Substitutions in a nanobody against a Gluconobacter STAS domain-containing protein

The target is a STAS domain-containing protein from Gluconobacter.

Target sequence: MDVLVLPEMLDTGYAVPFSELLKNEDKGFCLDGSHVARVGGLCFQLMVSAYRTAQQQNASFEIRNASDAMRESLRIMGGDFLLTAGEKA

Starting nanobody, numbered sequentially along the chain: QVQLVESGGGMVQPGGSLRLSCAASGFPFEYYAMSWVRRAPGKGPEWVSSIDVAGGSALYADSVKGRFTISRDNAKNTLYLQMNSLKPEDTALYYCAKSKTARNTANADWGQGTQVTVSS

All structures and binding effects described here are computed predictions, and none comes from an experiment.

(1) The first mutant is Y31→V + N104→H. In the starting nanobody, Y31 of CDR1 rests against target P7, G13, Y14 and P17, while N104 of CDR3 hydrogen-bonds to target D2. The pair is predicted to diminish binding sharply and is dropped. No reliable complex emerges, possibly because valine is too small to cover the surface under the tyrosine ring, although N104→H may also contribute.

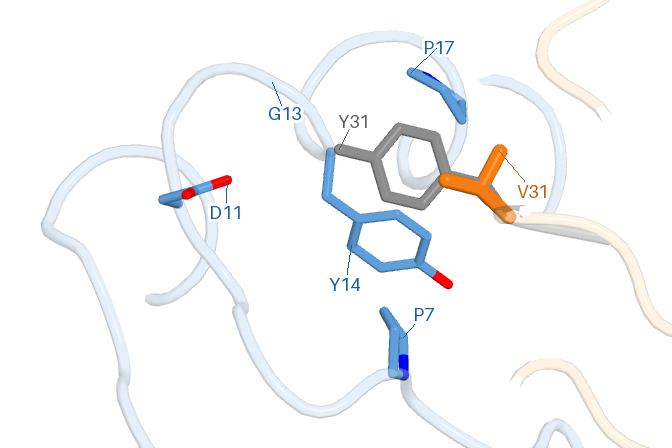
Y31→V overlaid on the earlier pose near target P7, G13, Y14 and P17, with the old side chain gray, the new one orange and target residues blue. These views use one predicted model apiece and draw its polar contacts as dashes; the text counts only contacts that most of the models share.

(2) Y31→V + Y32→H + D52→R alters the same tyrosine and two more binder residues. Y32 touches target P17 and L21 and hydrogen-bonds to E20, and D52 of CDR2 lies against target V5. This combination is predicted to be very harmful, so the starting design stands. The mutant cannot be placed with confidence; shrinking both tyrosines may uncover the target helix, but the charge reversal cannot be judged separately.

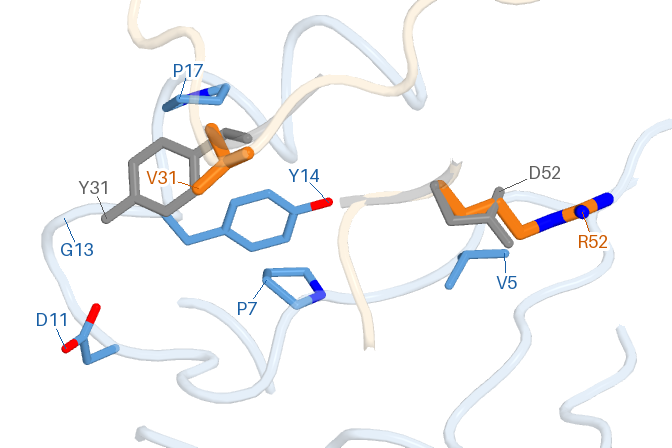
Y31→V + D52→R overlaid on the earlier pose near target V5, P7, Y14 and P17.

(3) Y32→W + R103→Q replaces the tyrosine bonded to target E20 and a CDR3 arginine that grazes target D2. Predicted binding diminishes, and neither substitution is kept. The new contacts are uncertain, but tryptophan is bulkier and lacks the hydroxyl that probably suits E20.

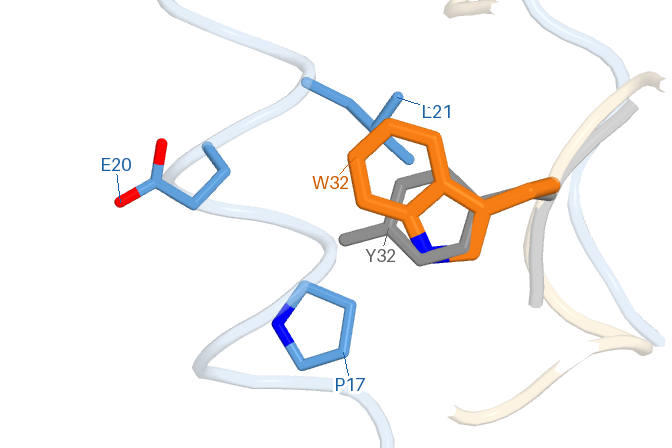
Y32→W beside target P17, E20 and L21.

(4) In V53→I + T101→Y, the original CDR2 valine contacts target V5 and P7, and the CDR3 threonine lies along target D2, V3 and L4. The mutant is predicted to boost binding and becomes the best design so far. I53 now also reaches target L6, Y101 keeps the threonine's contacts and adds a hydrogen bond to target E25, and binder P28 settles against target P17. Larger side chains probably fit this N-terminal stretch more fully, though neither can be credited alone.

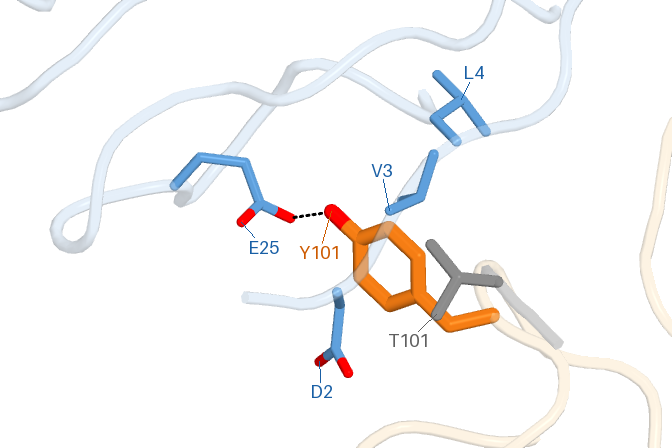
T101→Y with target D2, V3, L4 and E25.

(5) A54→V + Y101→G changes a CDR2 alanine touching target H35 and the new tyrosine spanning target D2 to L4 and E25. A large loss of binding is predicted, leaving mutant 4 in place. No dependable pose results. Glycine removes the side chain and may loosen CDR3, while valine might crowd H35.

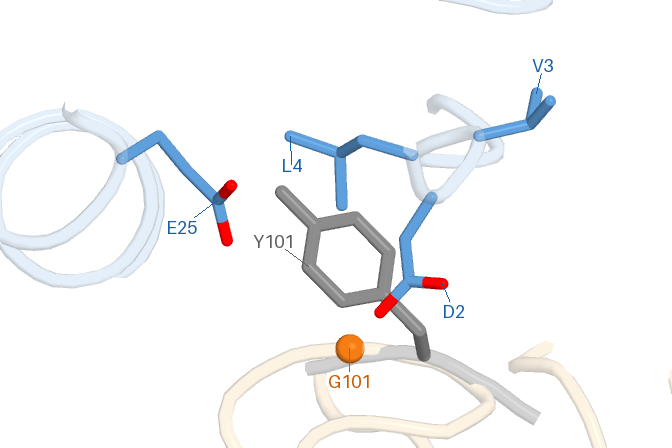
Y101→G with target D2, V3, L4 and E25.

(6) The next mutant is D52→E + G56→D + S99→T. Binder D52 touches target V5, whereas G56 in CDR2 and S99 in CDR3 have no consistent partner on the target. The set is predicted to be helpful, and all three substitutions carry forward. E52 still meets V5, T99 makes no lasting contact, and D56 gains a hydrogen bond to target H35. That carboxylate-histidine pairing is a plausible, though not isolated, source of the gain.

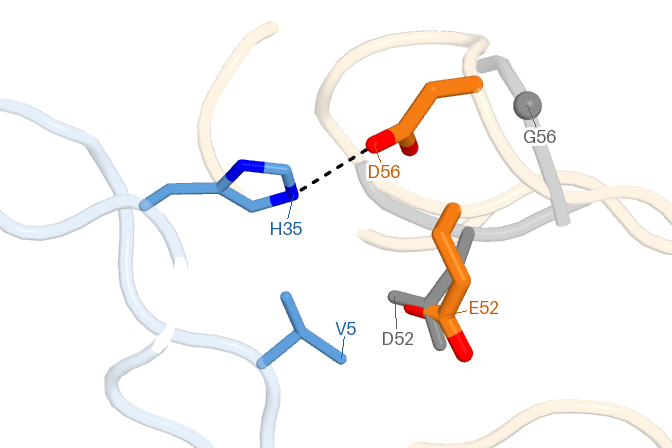
D52→E + G56→D near target V5 and H35.

(7) Y31→V + Y32→N exchanges both CDR1 rings, which cover target P7 and the helical surface from G13 to L21. Binding is predicted to diminish greatly, and mutant 6 remains the best design so far. The nanobody has no well-defined position, consistent with small side chains failing to replace broad aromatic contacts.

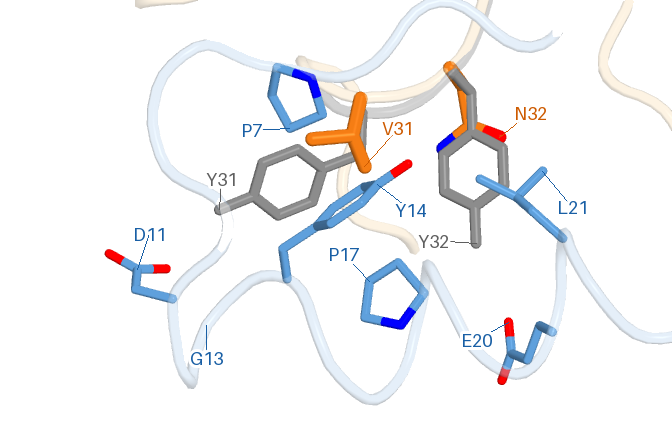
Y31→V + Y32→N overlaid on the earlier pose near target P7, Y14, P17, E20 and L21.

(8) E52→D + D56→E shortens the acid against target V5 and lengthens the one bonded to target H35. The swap is predicted to be harmful and is set aside. D52 loses regular contact with the target, and E56 only brushes H35. Since charge is unchanged, side-chain reach probably matters at one or both sites.

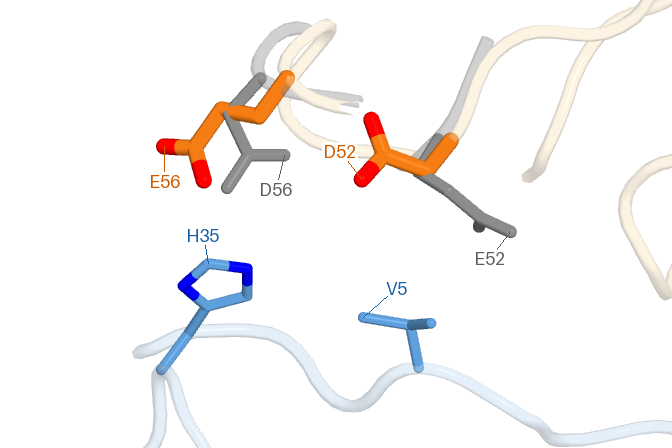
E52→D + D56→E near target V5 and H35.

(9) Y31→R + A54→V replaces the ring over target P7, G13, Y14 and P17, along with an alanine that now only skims target H35. The prediction is strongly diminished binding, so mutant 6 is retained. The binding geometry is unresolved, but a flexible, charged arginine seems a poor substitute for a flat ring against prolines.

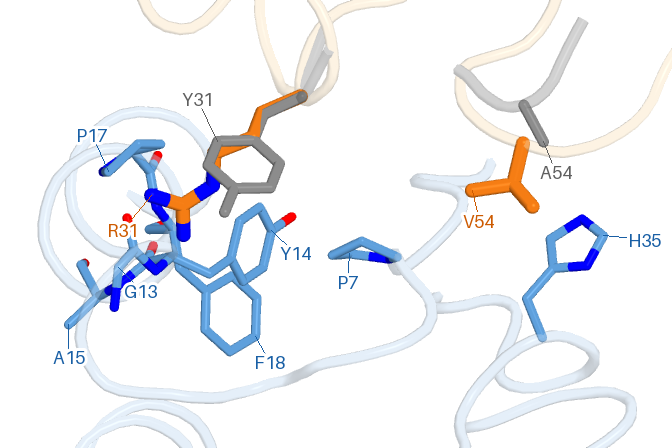
Y31→R + A54→V overlaid on the earlier pose near target P7, Y14, P17 and H35.

(10) With E52→V + Y101→N, the affected contacts are those to target V5 and to target D2, V3 and L4, respectively. These substitutions are predicted to be very harmful and are discarded. No trustworthy arrangement is found; both replacements are shorter and may fall short of the target's N-terminal segment.

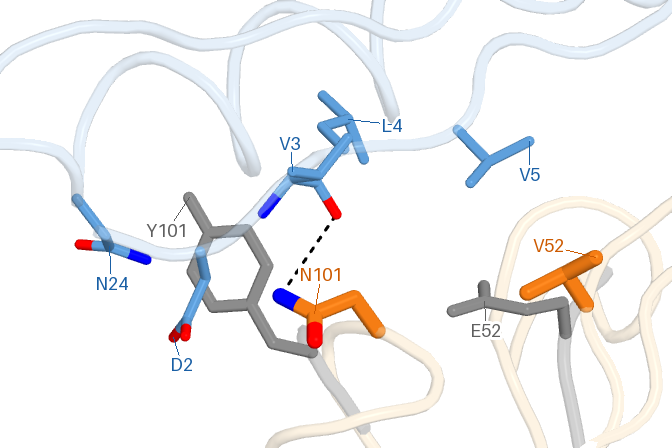
E52→V + Y101→N with target D2, V3, L4 and V5.

(11) A33→P + I53→Q involves a CDR1 alanine without stable target contact and the isoleucine against target V5, L6 and P7. Predicted binding falls steeply, and mutant 6 stays. The contacts cannot be assigned reliably. Glutamine brings a polar amide to a nonpolar patch, and proline could distort the backbone beside the CDR1 tyrosines.

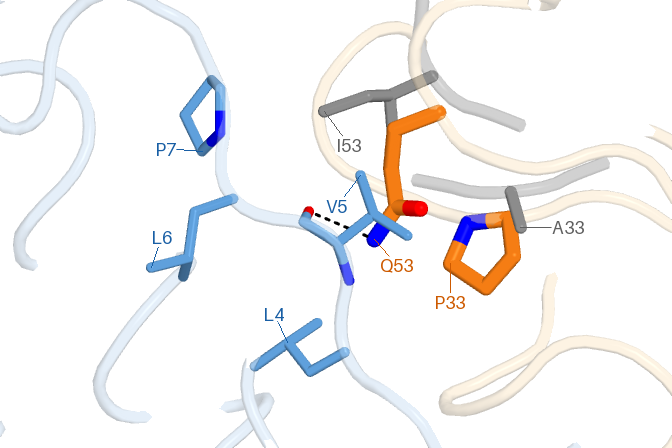
A33→P + I53→Q with target L4, V5, L6 and P7.

(12) P28→D + I53→V changes the CDR1 proline on target P17 and trims the isoleucine on target V5 to P7. The pair is predicted to diminish binding severely and is not adopted. Its pose is uncertain. Because the starting design accommodates V53, placing a charge near P17 may account for part of the loss.

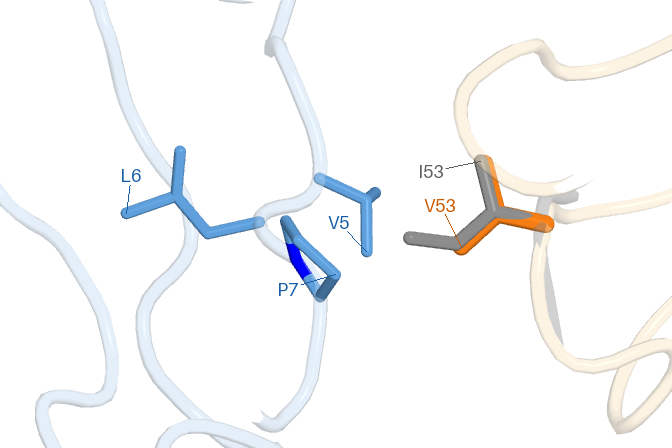
I53→V overlaid on the earlier pose near target V5, L6 and P7.

(13) I53→V + Y101→T restores the starting residues at two positions that together cover target D2 to P7. Relative to mutant 6, the reversal is predicted to be harmful, and it is dropped. V53 only grazes its patch, and T101 retains target V3 and L4 but not D2. Binder P28 also leaves target P17, and binder K100 loses a hydrogen bond to the backbone of target L21, suggesting that the larger residues help seat the wider interface.

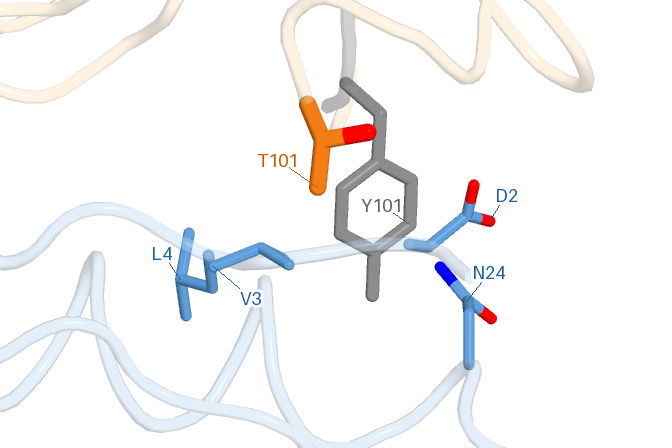
Y101→T with target D2, V3, L4 and N24.

(14) E30→R + A106→K introduces basic residues in CDR1 and CDR3, where neither original residue touches the target consistently. This mutant is predicted to boost binding and replaces mutant 6 as the best design so far. Neither new residue forms a persistent contact, so direct interactions do not explain the gain. Added positive charge might complement acidic target residues such as D2, E20 and E25 at a distance.

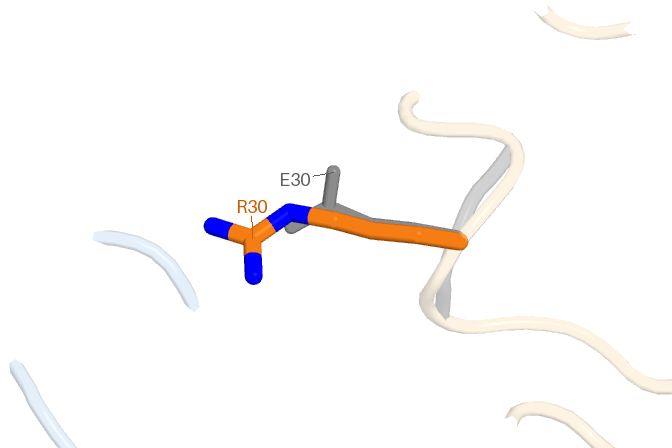
E30→R, with no target residue near enough to be drawn.

(15) Y31→A + A54→L reduces the ring on target P7, G13, Y14 and P17 to a methyl group and enlarges the alanine at the edge of target H35. The effect is predicted to be very harmful, so mutant 14 is kept. No convincing complex forms, as with every other mutant lacking Y31, which points to lost aromatic packing without excluding a cost from leucine.

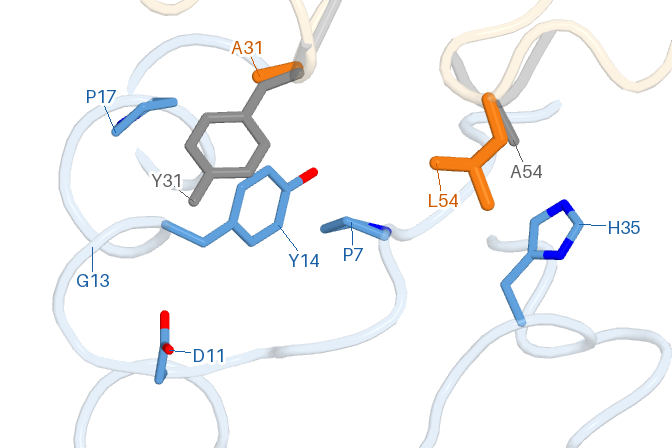
Y31→A + A54→L overlaid on the earlier pose near target P7, Y14, P17 and H35.

(16) E52→Q + Y101→T neutralizes the acid beside target V5 and replaces the tyrosine that covers target D2 to L4 and bonds to E25. Binding is predicted to diminish greatly, and the pair is rejected. Q52 still touches V5, but T101 contacts only D2, with which it forms a hydrogen bond. Binder P28 separates from target P17, and the hydrogen bonds from binder K100 to target L21 and binder N104 to target D2 disappear. The smaller residue may shift the interface, with the lost charge possibly contributing.

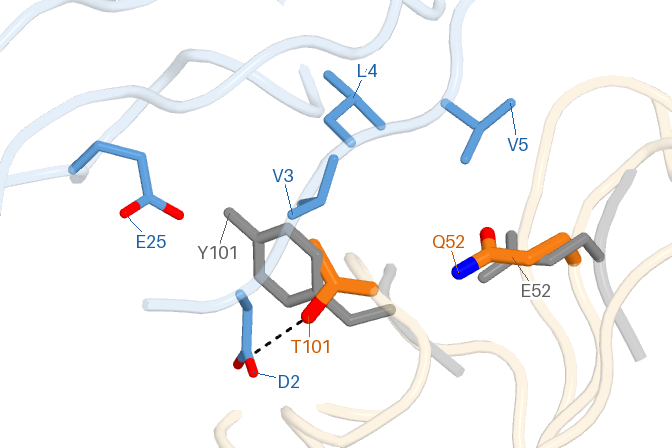
E52→Q + Y101→T with target D2, V3, L4, V5 and E25.

The best design overall is mutant 14, which carries E30→R + D52→E + V53→I + G56→D + S99→T + T101→Y + A106→K. It is predicted to bind far better than the starting nanobody, and its interface is modelled with confidence.

Final sequence: QVQLVESGGGMVQPGGSLRLSCAASGFPFRYYAMSWVRRAPGKGPEWVSSIEIAGDSALYADSVKGRFTISRDNAKNTLYLQMNSLKPEDTALYYCAKTKYARNTKNADWGQGTQVTVSS

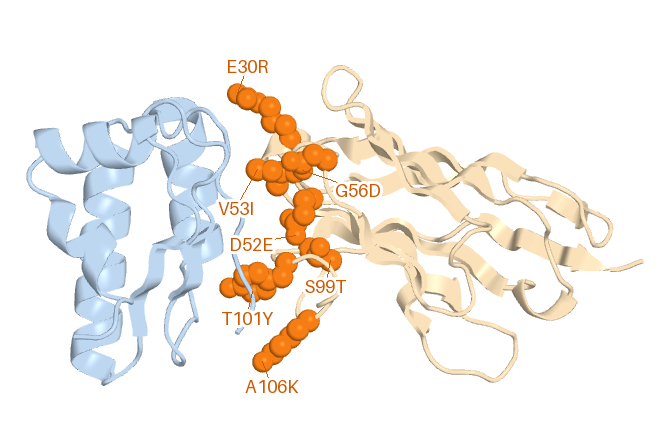
The final complex, with the target pale blue, the binder pale orange and side chains that differ from the start as orange spheres.

For this target, the predictions favor a binder that covers both the N-terminal segment and the neighboring helix. On the helix side, they favor tyrosines at binder positions 31 and 32, the first spanning target P7, G13, Y14 and P17 and the second meeting P17, E20 and L21, with binder P28 also against P17. Along the N-terminal segment, they favor a nonpolar isoleucine at 53 against target V5 and P7, and a tyrosine at 101 that covers target D2 to L4 and reaches E25.

Around these, the preferred design pairs binder E52 with target V5, binder D56 with target H35, and binder N104 with target D2. Binder K100 hydrogen-bonds to the target backbone at L21 and K23 and forms a salt bridge with E25, and extra positive charge outside the contact surface may help. The predictions disfavor replacing the three tyrosines, making 28 or 53 polar, shortening 53, enlarging 54 and swapping the acid lengths at 52 and 56, although each of these lessons is inferred from substitutions made in combination.